User: The target is a bacterial thioredoxin domain-containing protein.

Target sequence: MQTQSTTHHAVASREEWLEARKALLAQEKAYTRERDRLTAERLALPWVRIDKDYMFDTPAGRRSLADLFDGRSQLIIYHFMLPPEWEAGCPGCSFLADHLGGTLAHLNHHDVTVTAVSRAPLDRIEAYRRRMGWHFPWASSHDSDFNRDFGVTFTAEDVTAGTAIYNYEPTSATGEMPGLSAFHKDEAGQIFHTYSTYGRGLEEVLGTYMILDRAPFGRNEESTMDWLRRHDEYEDAAPASCCGSASSQAAA

Starting binder: HRHDDDDDDDDEERRIRREIRRILKDILGILLRPAKKIQGSDDDTVQKFQFQFWWNFGDNDDDFDFEEALKMIKKILKSIIEKLRQ

Computed backbone of the complex, before any changes:
């Protein structure tokens, strides 16, 4: 039996596989220890007090940064690329956001609130939220300096002035950038910025990629994220209500 | 001491790679700016490439994938040309 599509991959006895798997396990344990060390270093970063009073539009009305904590002591903000001039959110940010909703109960139990923030007006955000079926909190920073102050929105003037810094390096691009920022609010109501990350620093939030890295063909991408669509845009994900069998439920 | 020539070649190669990397990042940054003039208000192509760009090329390390950067530039240019033909 010739398996031409699999002939380039080693096939071994169970015993040979187990030996190789255990050697890899030792390396995986070393990686876990290093990841734990980096987590400890991340948690040891100094904090920066936020004195500026940022305001956001939410479905519950206008809210301060303090209000976004929703009664919890920790806040994760996902900087979601959706400026006022776009009708739909960034496909890449949409991919990340697909991983947020299923975690909320667990994160809230750990005293962590997660919310997205975008510069689009709230009505645009809520329309897109309904399209995507998302239930995580999402606030509008329309008419706020928040996105620029946290390094995820840049103007041509910022670039010309040499003050556009994204992912801790100068950038020549303008517009929206993705990111994630963490905050703490203490019992006195003081707010601290504790951490921000960008680009590949968000990779471990993408559960899809974490699962693919364990699958037999890995990410199976020709170019990184070239396959990426908003979850409602994949053709092969269409419902089985194909052309000739659509039942009418409009009778009510 | 003649060995300095070999070390100089390696250092020059690293400098050249860093400079090409900077140029490619600048090209990508420029290409991703002016979508509104060329495209309608709902062009998803630029939005997707902006995210992919920052995801892949935000680091300035030796792992920079020049081939992937060139593929992305080509795809962006093809998209712009197709929009201009409409």

Expert: Every structure and binding outcome here is computed, not measured.

User: With binder edits R33→P, W55→F and K75→N, would you expect stronger or weaker binding?

Expert: Weaker, by prediction. In the starting binder, R33 hydrogen-bonds to the target's S172 backbone, W55 lies against target L202, L206 and M225, and K75 forms a salt bridge with target D226. The variant cannot be placed reliably. A helix-breaking proline, a smaller ring or the lost charge could each contribute.

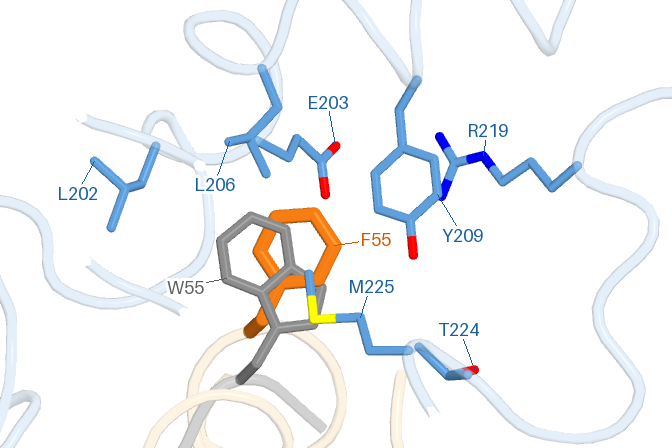
W55→F near target L202, L206 and M225, with the old side chain gray, the new orange and target residues blue. The close-ups each come from a single predicted structure, whose polar contacts are dashed; the text counts only contacts that most of the models share.

User: Do G29→N, D43→N and D59→G reduce binding?

Expert: No, they increase predicted binding, making this the best design so far. In helix 1, G29 only grazes the target, whereas N29 hydrogen-bonds to target S172 and rests against A173. Loop positions 43 and 59 make little contact either way. The new amide plausibly helps, though it is not tested alone.

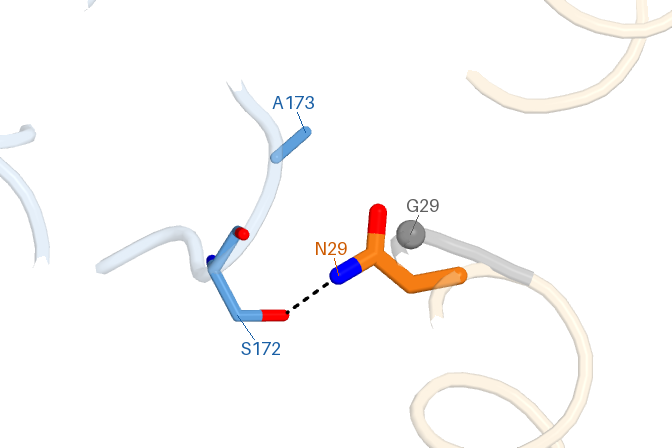
G29→N beside target S172 and A173.

User: Do D26→S, Q47→L and G59→A make the association less stable?

Expert: Yes, far less stable in the prediction. Helix 2's Q47 lies against target W86 and P91 and hydrogen-bonds to R230, a bond leucine cannot make. The other two positions hardly reach the target. With no dependable placement for this variant, the cause stays uncertain.

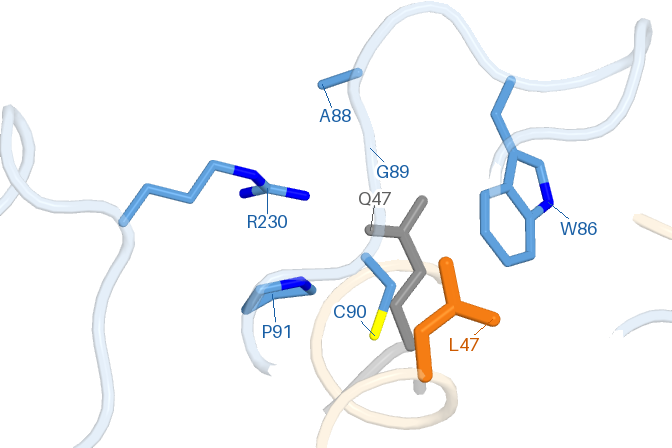
Q47→L near target W86, P91 and R230.

User: Assess whether K36→R and W54→A damage binding.

Expert: They don't; predicted binding improves, and both are kept. R36 hydrogen-bonds to target T174, which lysine only brushes. In helix 2, A54 retains tryptophan's contacts with target Y166 and M177, trading A173 for P178. The large ring seems dispensable, though either edit could supply the gain.

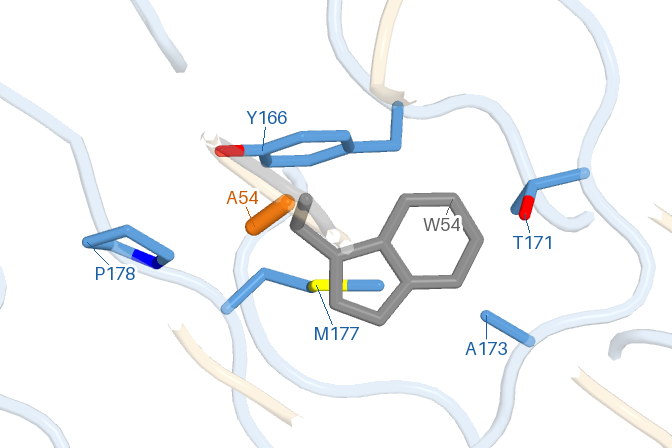
W54→A near target Y166, M177 and P178.

User: Would F53→T give a stronger or weaker binder?

Expert: A stronger one, as modelled, and it becomes the best design so far. F53 in helix 2 touches target M177, while threonine makes no lasting contact. The contacts don't explain this gain.

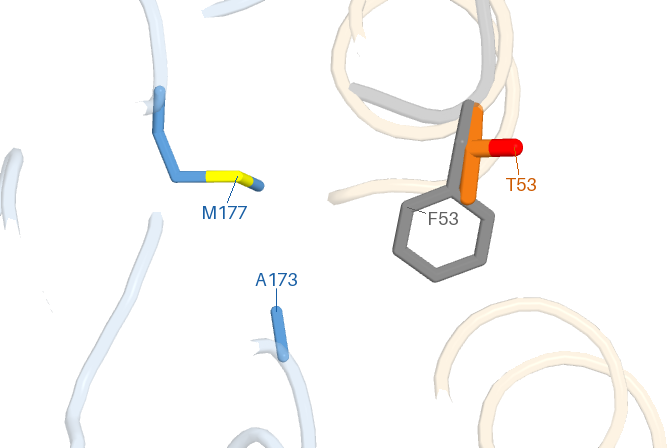
F53→T near target A173 and M177.

User: Does F51→L reduce binding?

Expert: Yes, predicted binding falls sharply. Helix 2's F51 nestles among target M81, C90, G92, C93, P178 and M225. Leucine reaches only C90, G92 and M225, suggesting that this largely nonpolar pocket needs the ring's breadth.

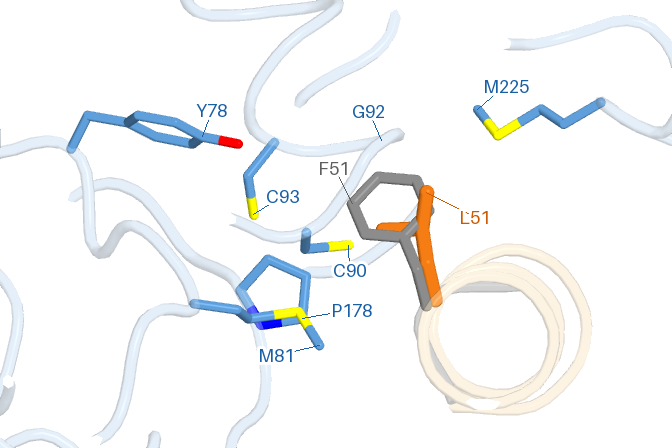
F51→L among target M81, C90, C93, P178 and M225.

User: Do D44→Q, N60→I and K71→L destabilize the association?

Expert: Yes, the computed association is less stable. In helix 2, Q44 touches target P91 and hydrogen-bonds to E233, but gives up aspartate's salt bridge with R230. Loop residue 60 loses contact with target E169, while helix 3's L71 settles against target E222. No single edit can be blamed.

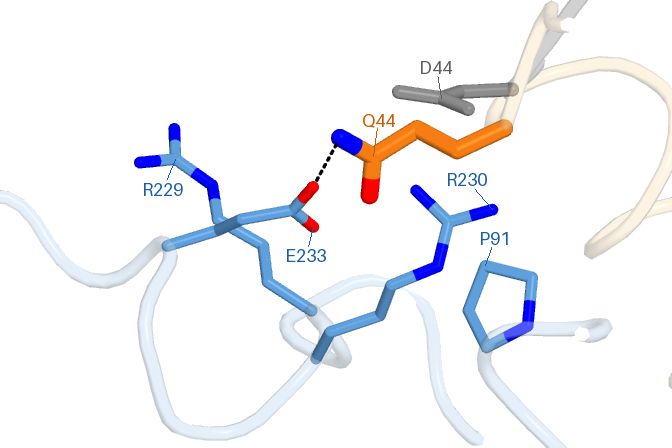
D44→Q near target P91, R230 and E233.

User: Assess whether K25→Y, S41→I and D42→F damage binding.

Expert: They do; predicted binding suffers badly, and no convincing complex emerges. Before the edits, K25 only skims the target, but the binder's S41 and D42 hold target W86 and E87 through backbone hydrogen bonds and packing. Bulky hydrophobic replacements may disrupt that loop.

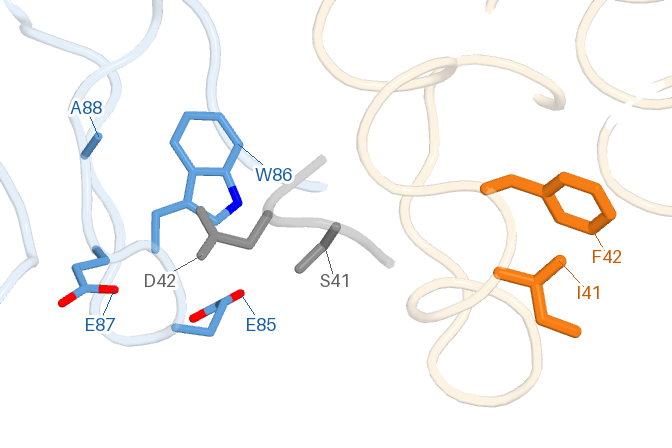
S41→I and D42→F near target W86 and E87, overlaid on the earlier design's pose.

User: Would K25→E, R36→E and K48→M make binding stronger or weaker?

Expert: Weaker, the prediction says. Position 25 remains marginal, and E36 loses the bond to target T174. In helix 2, M48 adds packing against target G92, M225 and L228 but lacks lysine's hydrogen bonds to the D226 and L228 backbone. The extra packing apparently cannot offset the lost bonds.

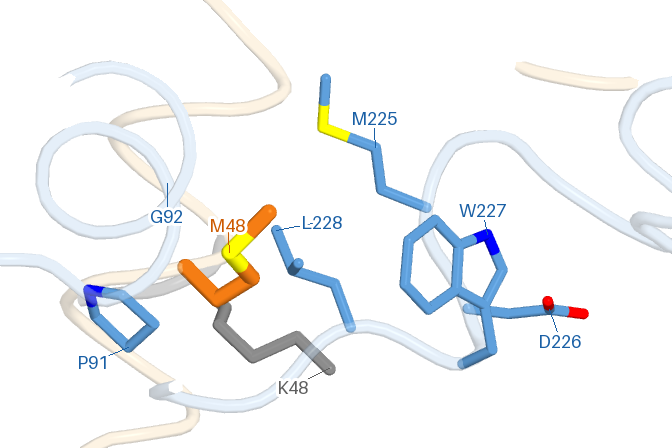
K48→M near target M225, D226 and L228.

User: Does F51→D reduce binding?

Expert: Yes, it greatly reduces predicted binding. Aspartate touches target C90 and hydrogen-bonds to the G92 backbone, abandoning the rest of the pocket. Burying a charge is probably costly, but leucine also fares badly, so incomplete filling is the likely common cause.

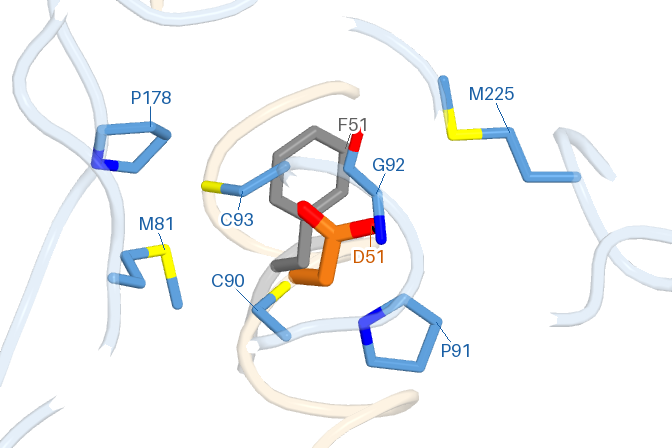
F51→D near target C90, G92 and M225.

User: Does K75→R make the association less stable?

Expert: No, predicted stability is about the same, and lysine stays. This helix 3 position loses a hydrogen bond to target S223 but keeps its salt bridge with D226 and now packs against it. Either positive side chain seems to serve.

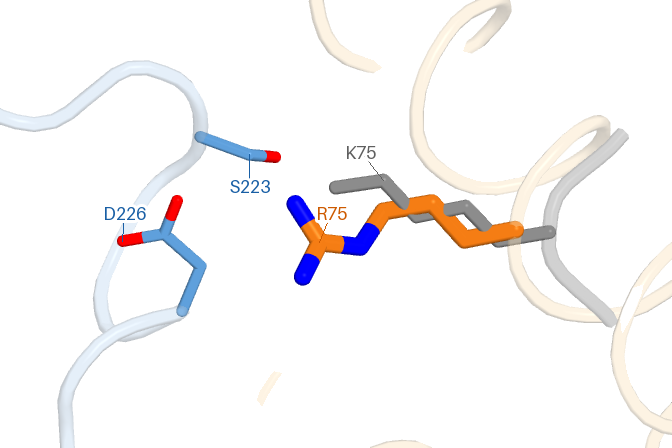
K75→R beside target S223 and D226.

User: Assess whether R33→K, D44→S and A54→V damage binding.

Expert: They do; modelled binding suffers. K33 loses arginine's bond to the target's S172 backbone, and S44 replaces the salt bridge to target R230 with a hydrogen bond. V54 touches the same residues as alanine. The binder's 41–42 loop also lets go of target W86, leaving several possible causes.

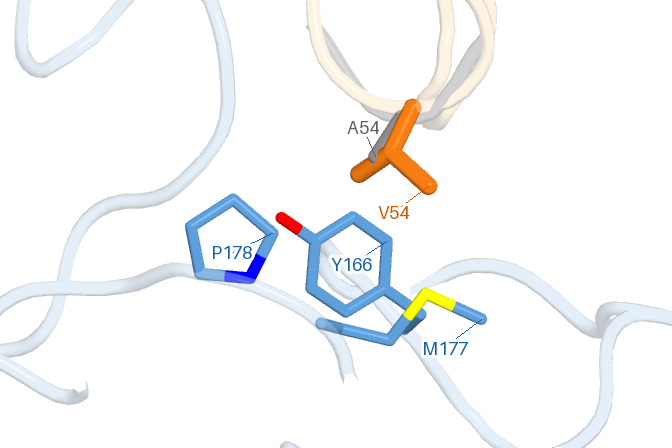
A54→V against target Y166, M177 and P178.

User: With R33→A, E68→A and K75→E, is the binder stronger or weaker?

Expert: It is predicted to be weaker. A33 loses the bond to target S172, and helix 3's A68 loses one to target S223. E75 disengages from target S223 and D226, whose negative charge probably repels it. Each edit removes a polar link, so their effects cannot be separated.

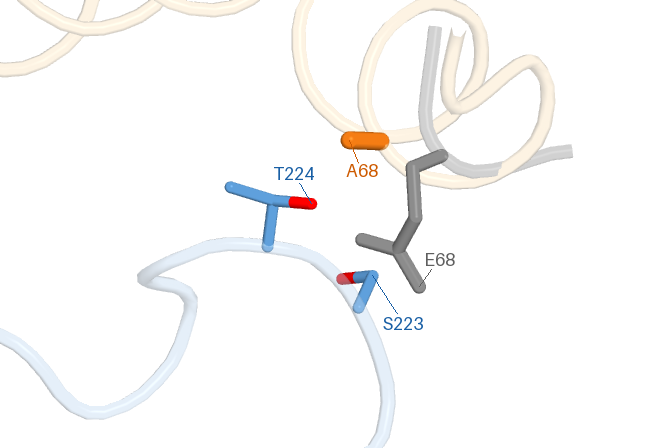
E68→A near target S223 and T224, with the old binder overlaid on the new pose.

User: Do D26→N and K48→W reduce binding?

Expert: Yes, predicted binding drops. Helix 1's N26 preserves aspartate's hydrogen bond to target S172. W48 leans on target M225 but loses the P91 contact and the backbone bonds to D226 and L228. As with methionine, those missing bonds are a plausible cause.

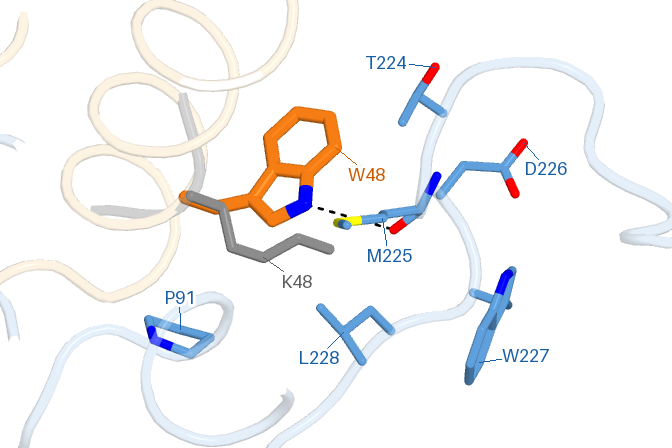
K48→W near target M225, D226 and L228.

User: Do R36→L, D44→N and G58→T destabilize the association?

Expert: Yes, the modelled association is less stable. Loop residue T58 gains packing on target Y166 and a hydrogen bond to N167, and N44 exchanges the salt bridge for hydrogen bonds to target R230 and E233. But L36 cannot bond to target T174, and the binder's 41–42 loop again releases target W86. These losses may outweigh the gains.

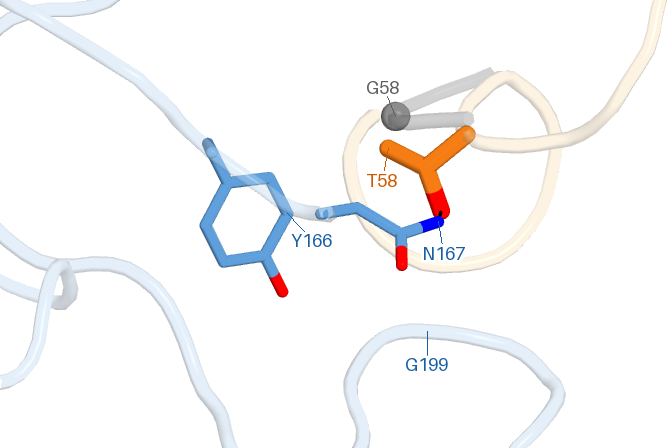
G58→T beside target Y166 and N167.

User: Assess whether Q39→M, D44→S and T53→I damage binding.

Expert: They don't; predicted binding improves, and all are kept. Positions 39 and 53 make no lasting target contact before or after. S44 gives up the salt bridge with target R230 but also sheds a negative charge near E233. Since D44→S also appears in a losing variant, the contacts leave this gain unexplained.

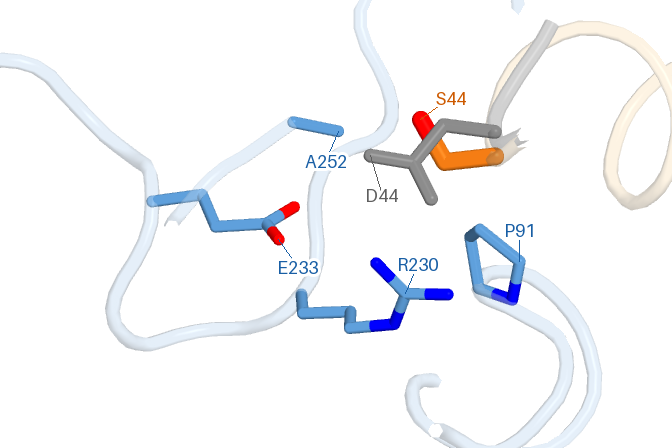
D44→S near target P91, R230 and E233.

User: Which design is best overall, and what does this target want?

Expert: This last variant, predicted to bind far better than the start. It carries G29→N, K36→R, Q39→M, D43→N, D44→S, F53→I, W54→A and D59→G.

Final binder: HRHDDDDDDDDEERRIRREIRRILKDILNILLRPARKIMGSDNSTVQKFQFQIAWNFGGNDDDFDFEEALKMIKKILKSIIEKLRQ

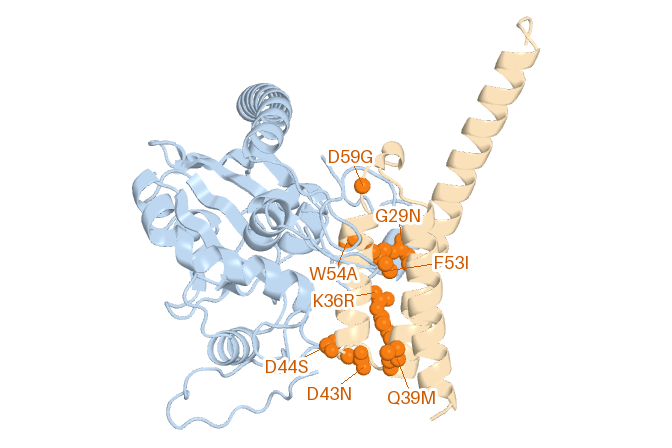
The final complex, with the target pale blue, the binder pale orange and changed side chains as orange spheres.

The predictions favor a core built on binder helix 2. The clearest requirement is F51, filling the pocket around target C90, P178 and M225. W55 covers the patch around target L202 and L206, while a small alanine suffices at 54.

Around that core, they favor hydrogen-bonding side chains: D26, N29 and R36 toward target residues 172–174, Q47 toward target R230, and K48 toward the target's D226 and L228 backbone. Helix 3 contributes E68 near target S223 and a positive residue at 75 facing target D226. The binder's S41 and D42 hold target W86 and E87, whereas the salt bridge at binder position 44 appears dispensable.

The predictions argue against smaller side chains at 51 and, less certainly because those edits come in groups, against replacing R33 or R36, bulking up the 41–42 loop, putting an acid at 75, or making 47 or 48 hydrophobic.